Mutating a minibinder against 5-hydroxyisourate hydrolase

A tryptophan near the end of the chain, with its broad ring and hydrogen-bonding NH, is the landmark of this site on 5-hydroxyisourate hydrolase from Pseudomonadota.

Target sequence: MAVLTSHLLNGVDGSHAGHVGITLEQIDDDGTRRPVLDTRTDAGGRLSAEVEVDGAGSYEMVIASGDYFNDFDLPEAGVQFLTEIVIRFRMPDPAGRYHIPVIMAPHNFSCWWGN

Starting minibinder, 65 residues: MSDLYVIELRNDKVNFVFVMESTLSKETAIRSAEMALRHVKKEFGLSEEEFEDLLEAFKEKLKKL

Here is the predicted structure of the unmutated complex.
Amino acid sequence: MAVLTSHLLNGVDGSHAGHVGITLEQIDDDGTRRPVLDTRTDAGGRLSAEVEVDGAGSYEMVIASGDYFNDFDLPEAGVQFLTEIVIRFRMPDPAGRYHIPVIMAPHNFSCWWGN
Amino acid sequence: MSDLYVIELRNDKVNFVFVMESTLSKETAIRSAEMALRHVKKEFGLSEEEFEDLLEAFKEKLKKL
């Protein structure tokens, strides 16, 4: 089992982005998609999940940022350009630990990872 | 019509990507990137110099957009 973690932050005010929808799909070489995870961040904006992974497969994490900011009472949130954030990545070690933190906002986001 | 701009930074410890709508002010982009890079600094144990280098690289790339 791999361990997938994330920490989502609200880029508007710097707070933790709690209860944000997250899905993960496995994408096989032939393009077939299989659902792996459908969850939400906790109140502290964190995801921690053990996932069964195919080391040769690709994975796509979708963050429901648009829905989050629709519920967030900010006047500047207005018309949202970014409705979701999609990160496609591999987990070549099926027993590895993978951390994908994101700061998200209606008009920008950032993500970082280690070497 | 809006475009997306992408700014990518890298050093020996971390990879960082910032995606923004083209209408986002440069002032807001810098403030948002600094906030994110402060989290990167804490998470990867970057020195103040490493942090400042990443932030300056961000500002330089932003000026070219």
């Amino acid at each position: 089992m791999a361990v997938l973690t994330s920490h989502l932050l609200n880029g508007v005010d710097g707070s933790h982005a709690g209860h944000v929808g997250i899905t993960l799909e496995q994408i096989d070489d032939d393009g077939t998609r299989r659902p792996v995870l459908d969850t939400r961040t906790d109140a502290g904006g964190r995801l921690s999940a053990e996932v069964e992974v195919d080391g040769a497969g690709s994975y796509e994490m979708v963050i429901a940022s648009g829905d989050y900011f629709n519920d967030f009472d900010l006047p500047e949130a207005g018309v949202q350009f970014l409705t979701e954030i999609v990160i496609r990545f591999r987990m070549p070690d099926p027993a590895g630990r993978y951390h994908i933190p994101v700061i998200m906002a209606p008009h920008n986001f950032s993500c970082w990872w280690g070497n | 019509m809006s475009d997306l701009y992408v700014i990518e930074l890298r050093n020996d410890k971390v990879n960082f990507v910032f995606v923004m709508e083209s209408t986002l002010s440069k002032e807001t982009a810098i403030r948002s990137a600094e906030m994110a890079l402060r989290h990167v600094k804490k998470e990867f144990g970057l020195s103040e110099e490493e942090f400042e280098d990443l932030l300056e690289a961000f500002k330089e790339k932003l000026k070219k957009l």

That tryptophan is target Trp112. The binder's second strand pairs with the strand that carries it, while the binder's first helix lies against it. All structures here are computed, and every effect on binding is a prediction that no experiment has checked. Each mutant is made from the best design so far and compared with it.

1. Problem: What does E21A do in the binder's second strand? Solution: The mutant scores about level and is not kept. Alanine loses glutamate's side-chain hydrogen bond and packing with target His107, but retains the backbone bond to it and the contact with target Phe81. Binder His39 also gains contact with target Ile103, which may offset the loss.

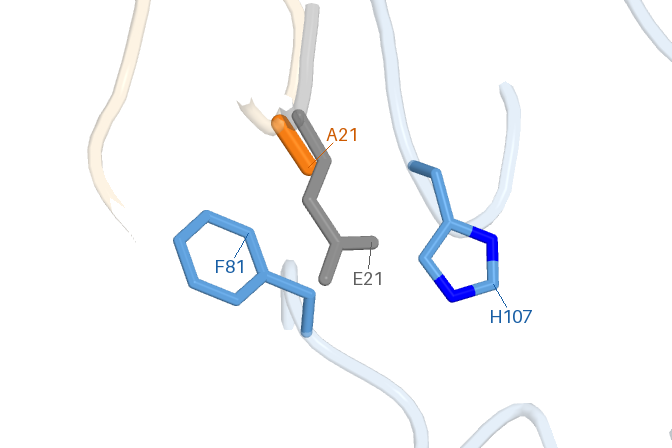
E21A beside target Phe81 and His107, with the old side chain gray, the new one orange and target residues blue. Here and below, any dashes link polar atoms that lie close in one sampled model; the text counts only contacts that most of the models share.

2. Problem: How does V19M, on the same strand, fare? Solution: The modelled interface is about as good as before, and valine stays. Methionine preserves the backbone bond and packing with target Phe109 and also reaches target Leu82. Either hydrophobic side chain seems adequate here.

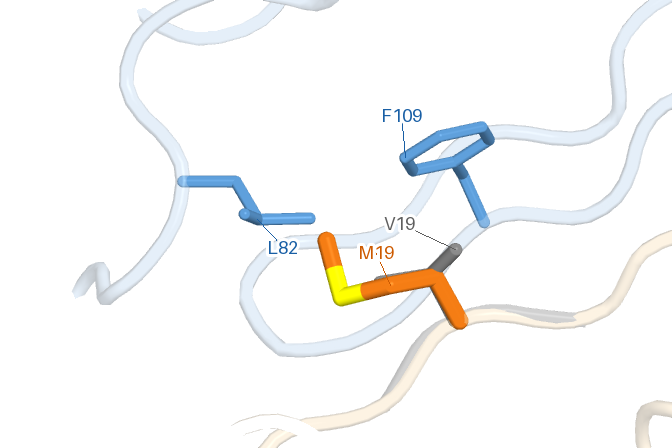
V19M with target Leu82 and Phe109.

3. Problem: What follows from M35Y in the first helix? Solution: It scores below the starting design and is dropped. Methionine rests against target Gly14; tyrosine does too, while hydrogen-bonding to its backbone and reaching target Ile103. These added contacts do not explain the decline.

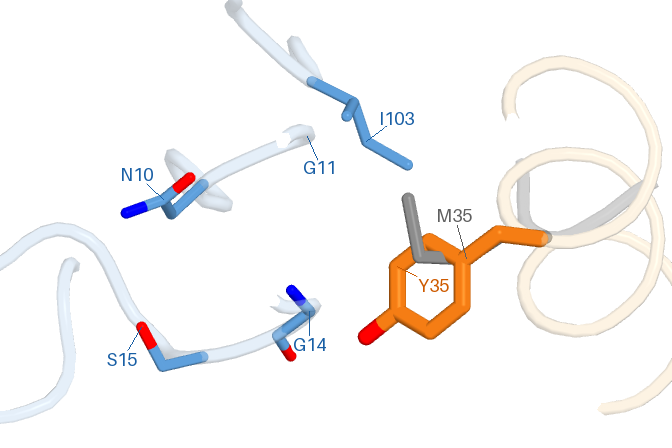
M35Y among target Asn10, Gly11, Gly14, Ser15 and Ile103.

4. Problem: What is the effect of A36S, one position along the helix? Solution: The modelled interface improves, making this the best design so far. Alanine only grazes target Ile103, Ser110 and Trp112, whereas serine hydrogen-bonds to Ser110. A small hydroxyl probably suits this spot by supplying a polar partner without crowding. Binder Val14 also gains contact with target Trp112, and binder Asn15 a hydrogen bond to the backbone of target Trp113.

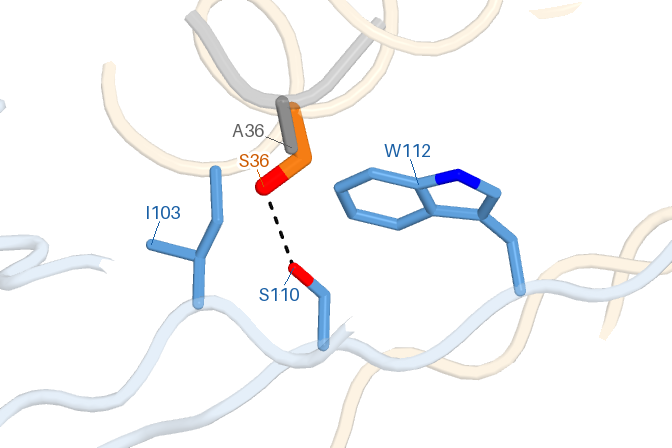
A36S with target Ile103, Ser110 and Trp112.

5. Problem: With Ser36 in place, how does M35F compare? Solution: This mutant scores above the best design so far, so A36S and M35F both carry forward. Methionine, which in this model touches target Gly11, gives way to a ring lying against target Gly14 and Ile103. Tyrosine reached those residues too, so its hydroxyl may have been the liability, although it was tried without Ser36.

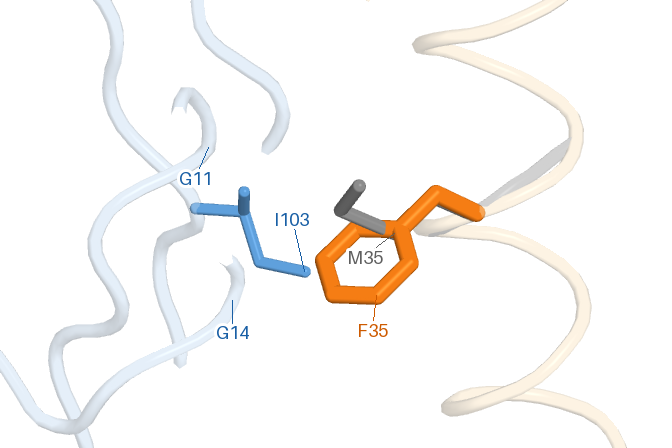
M35F near target Gly11, Gly14 and Ile103.

6. Problem: What happens with K63A in the second helix? Solution: The prediction hardly moves, and lysine is retained. Neither side chain makes lasting contact with the target, which probably accounts for the indifference.

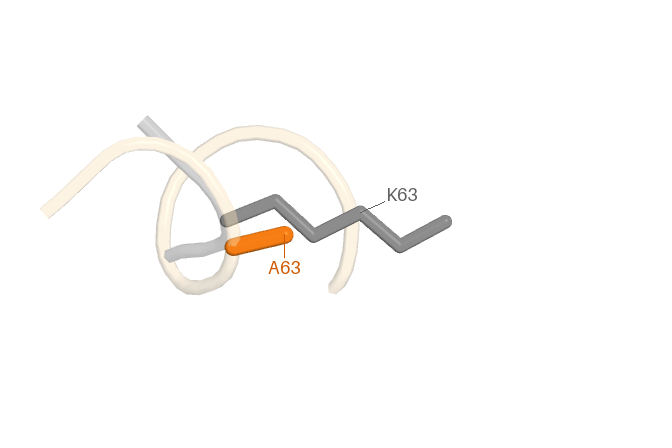
K63A, with no target residue near enough to draw.

7. Problem: How does the first helix respond to F35R? Solution: The modelled interface deteriorates, so Phe35 remains. Arginine hydrogen-bonds to the backbone of target Gly11 but gives up the ring's packing against Gly14 and Ile103. A flexible, charged side chain appears to be a poor cover for this nonpolar patch.

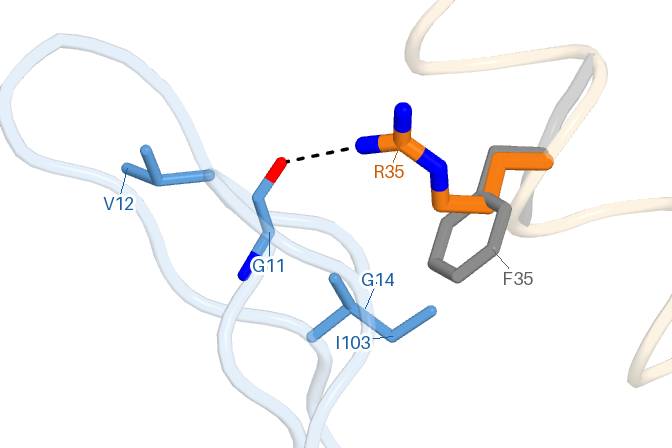
F35R with target Gly11, Val12, Gly14 and Ile103.

8. Problem: What comes of S2I, in the loop that begins the binder? Solution: It scores below the best design so far and is set aside. Both residues touch target Phe81, so the local contacts offer no clear cause. Elsewhere, binder Leu4 reaches target Leu82, while the binder's Val14 and Asn15 lose the contacts that arrived with A36S.

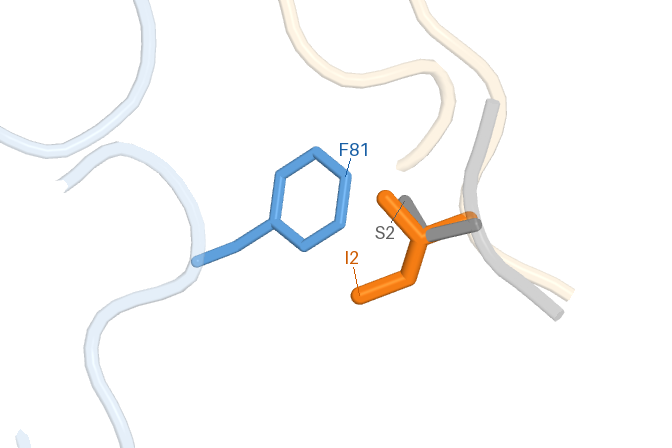
S2I beside target Phe81.

9. Problem: Where does F44E, in the first helix, leave the design? Solution: It scores far below the best design so far, and Phe44 stays. Phenylalanine lies against target Trp112 and Gly114; glutamate touches only Trp112, and binder Glu43 loses its hydrogen bond to that residue. Trading aromatic packing for a charge, right beside another glutamate, is the likely cost.

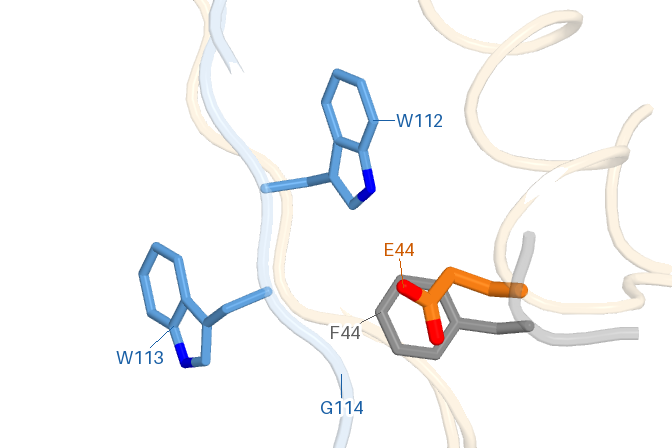
F44E with target Trp112, Trp113 and Gly114.

10. Problem: What does E21A do now that the binder has Ser36 and Phe35? Solution: This time the modelled interface deteriorates, and Glu21 is kept. The side-chain hydrogen bond to target His107 disappears again, though the backbone bond and packing survive. That loss was tolerated earlier, so it cannot be the whole explanation. The newer contacts of binder Val14 and Asn15 also vanish, suggesting that the mutation's cost depends on the rest of the design.

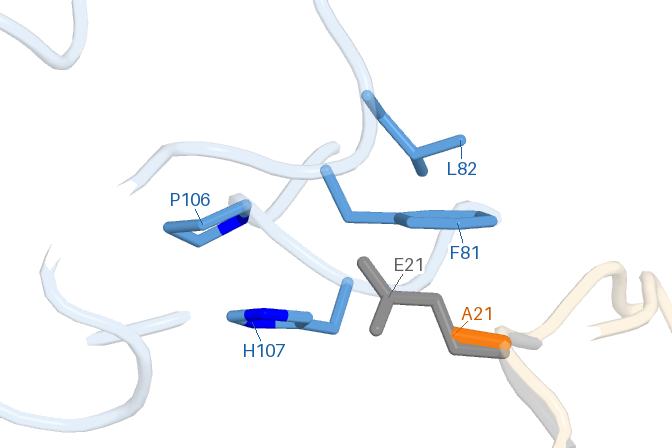
E21A among target Phe81, Leu82, Pro106 and His107.

11. Problem: What results from E43R, a charge reversal in the first helix? Solution: The modelled interface deteriorates sharply, and the mutation is discarded. Glutamate hydrogen-bonds to target Trp112, presumably accepting from the ring NH. Arginine, itself a donor, cannot fill that role and merely brushes target His99.

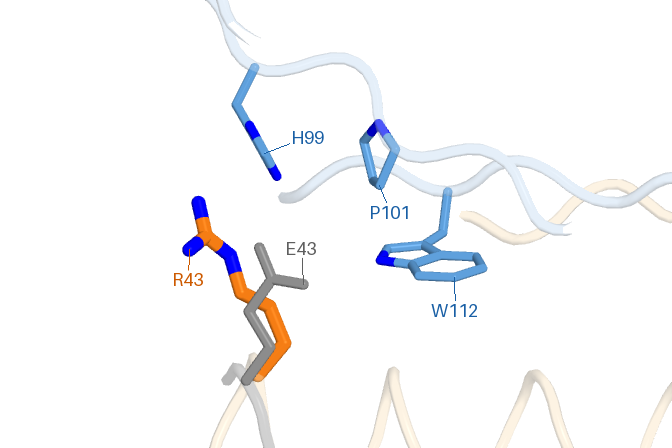
E43R with target His99, Pro101 and Trp112.

12. Problem: How does F18W fare in the second strand? Solution: Tryptophan scores below phenylalanine and is not adopted. It keeps the contact with target Asn108 and adds one with Ser110. The contacts show no obvious fault, though the larger ring may fit the space less comfortably.

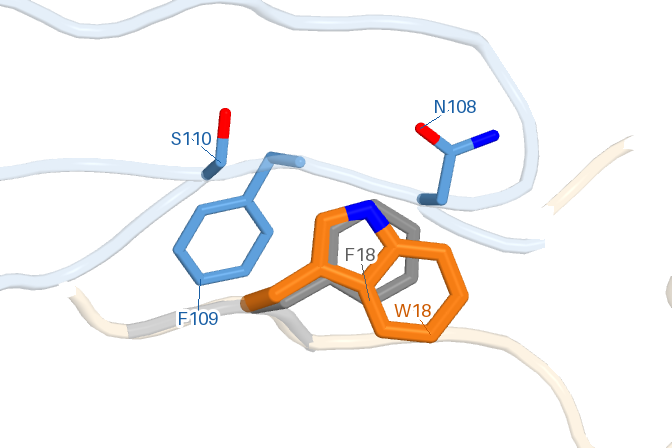
F18W beside target Asn108, Phe109 and Ser110.

13. Problem: And F18Y at the same position? Solution: The two designs score about the same, so Phe18 remains. Tyrosine sits against target Asn108 as phenylalanine does, and its hydroxyl finds no target partner. The shared six-membered ring seems to be what counts.

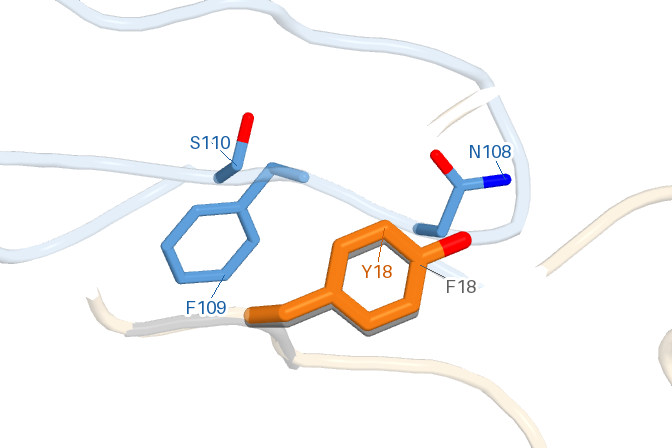
F18Y beside target Asn108, Phe109 and Ser110.

14. Problem: What about F18T? Solution: This mutant scores far below the best design so far and is dropped. Threonine hydrogen-bonds to target Ser110 and the backbone of Phe109, but no longer touches Asn108, and binder Ser36 loses its own bond to Ser110. The new hydroxyl may compete with Ser36 while leaving the ring's space unfilled.

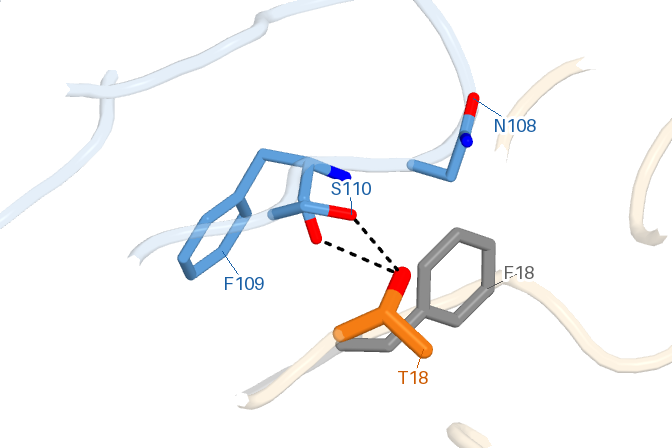
F18T beside target Asn108, Phe109 and Ser110.

15. Problem: What is the effect of H39D in the first helix? Solution: The modelled interface deteriorates greatly, and histidine is retained. His39 nestles against target Leu9, Ile103 and Trp112. The mutant cannot be placed reliably on the target, so its contacts are unknown, but a short, charged side chain would plausibly be costly to bury among those hydrophobic residues.

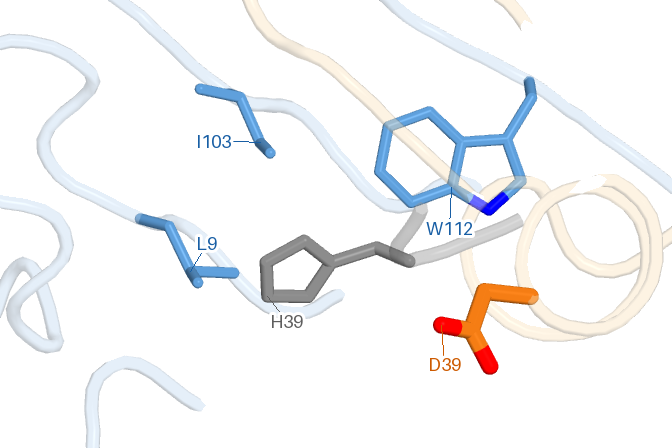
H39D laid onto the earlier design's pose, with target Leu9, Ile103 and Trp112.

16. Problem: How does E43A, a turn further along that helix, compare? Solution: It scores below the best design so far, which keeps Glu43. Alanine loses the hydrogen bond to target Trp112 and makes no stable contact in its place. The decline is milder than with arginine, suggesting that losing the acceptor has one cost and introducing a bulky positive residue adds another.

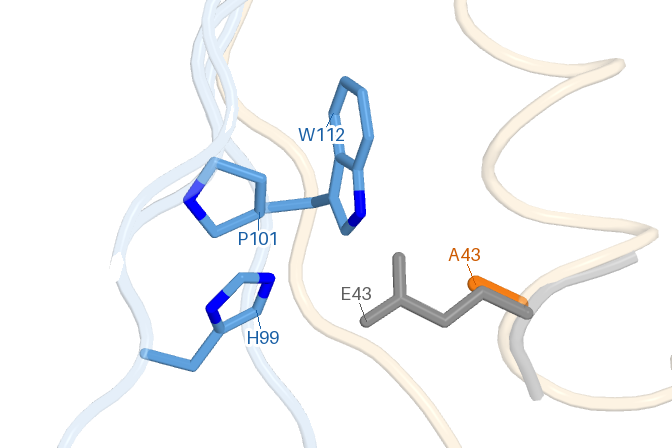
E43A with target His99, Pro101 and Trp112.

The best design overall carries A36S and M35F. It scores above the starting design, and its interface is predicted with confidence.

Final sequence: MSDLYVIELRNDKVNFVFVMESTLSKETAIRSAEFSLRHVKKEFGLSEEEFEDLLEAFKEKLKKL

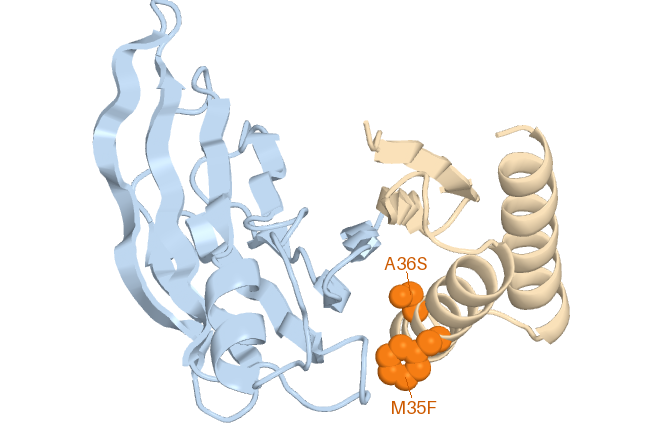
The final complex, with the target pale blue, the binder pale orange and the side chains changed by A36S and M35F as orange spheres.

The predictions favor a binder that pairs its backbone at positions 15, 17, 19 and 21 with target Trp113, Cys111, Phe109 and His107. On that binder strand, position 18 prefers phenylalanine or tyrosine, position 19 accepts valine or methionine, and Glu21 is worth keeping. The binder's helix does best with Phe35 against target Gly14 and Ile103, and a small hydroxyl at 36 facing target Ser110. Around target Trp112, the models favor binder His39 and Phe44 for ring packing and Glu43 as a hydrogen-bond acceptor.

The choices they argue against are acidic residues at binder positions 39 and 44, arginine or alanine at 43, threonine or tryptophan at 18, arginine or tyrosine at 35, and isoleucine at 2. At positions 18 and 35, new hydrogen bonds do not appear to repay the loss of a well-fitted ring.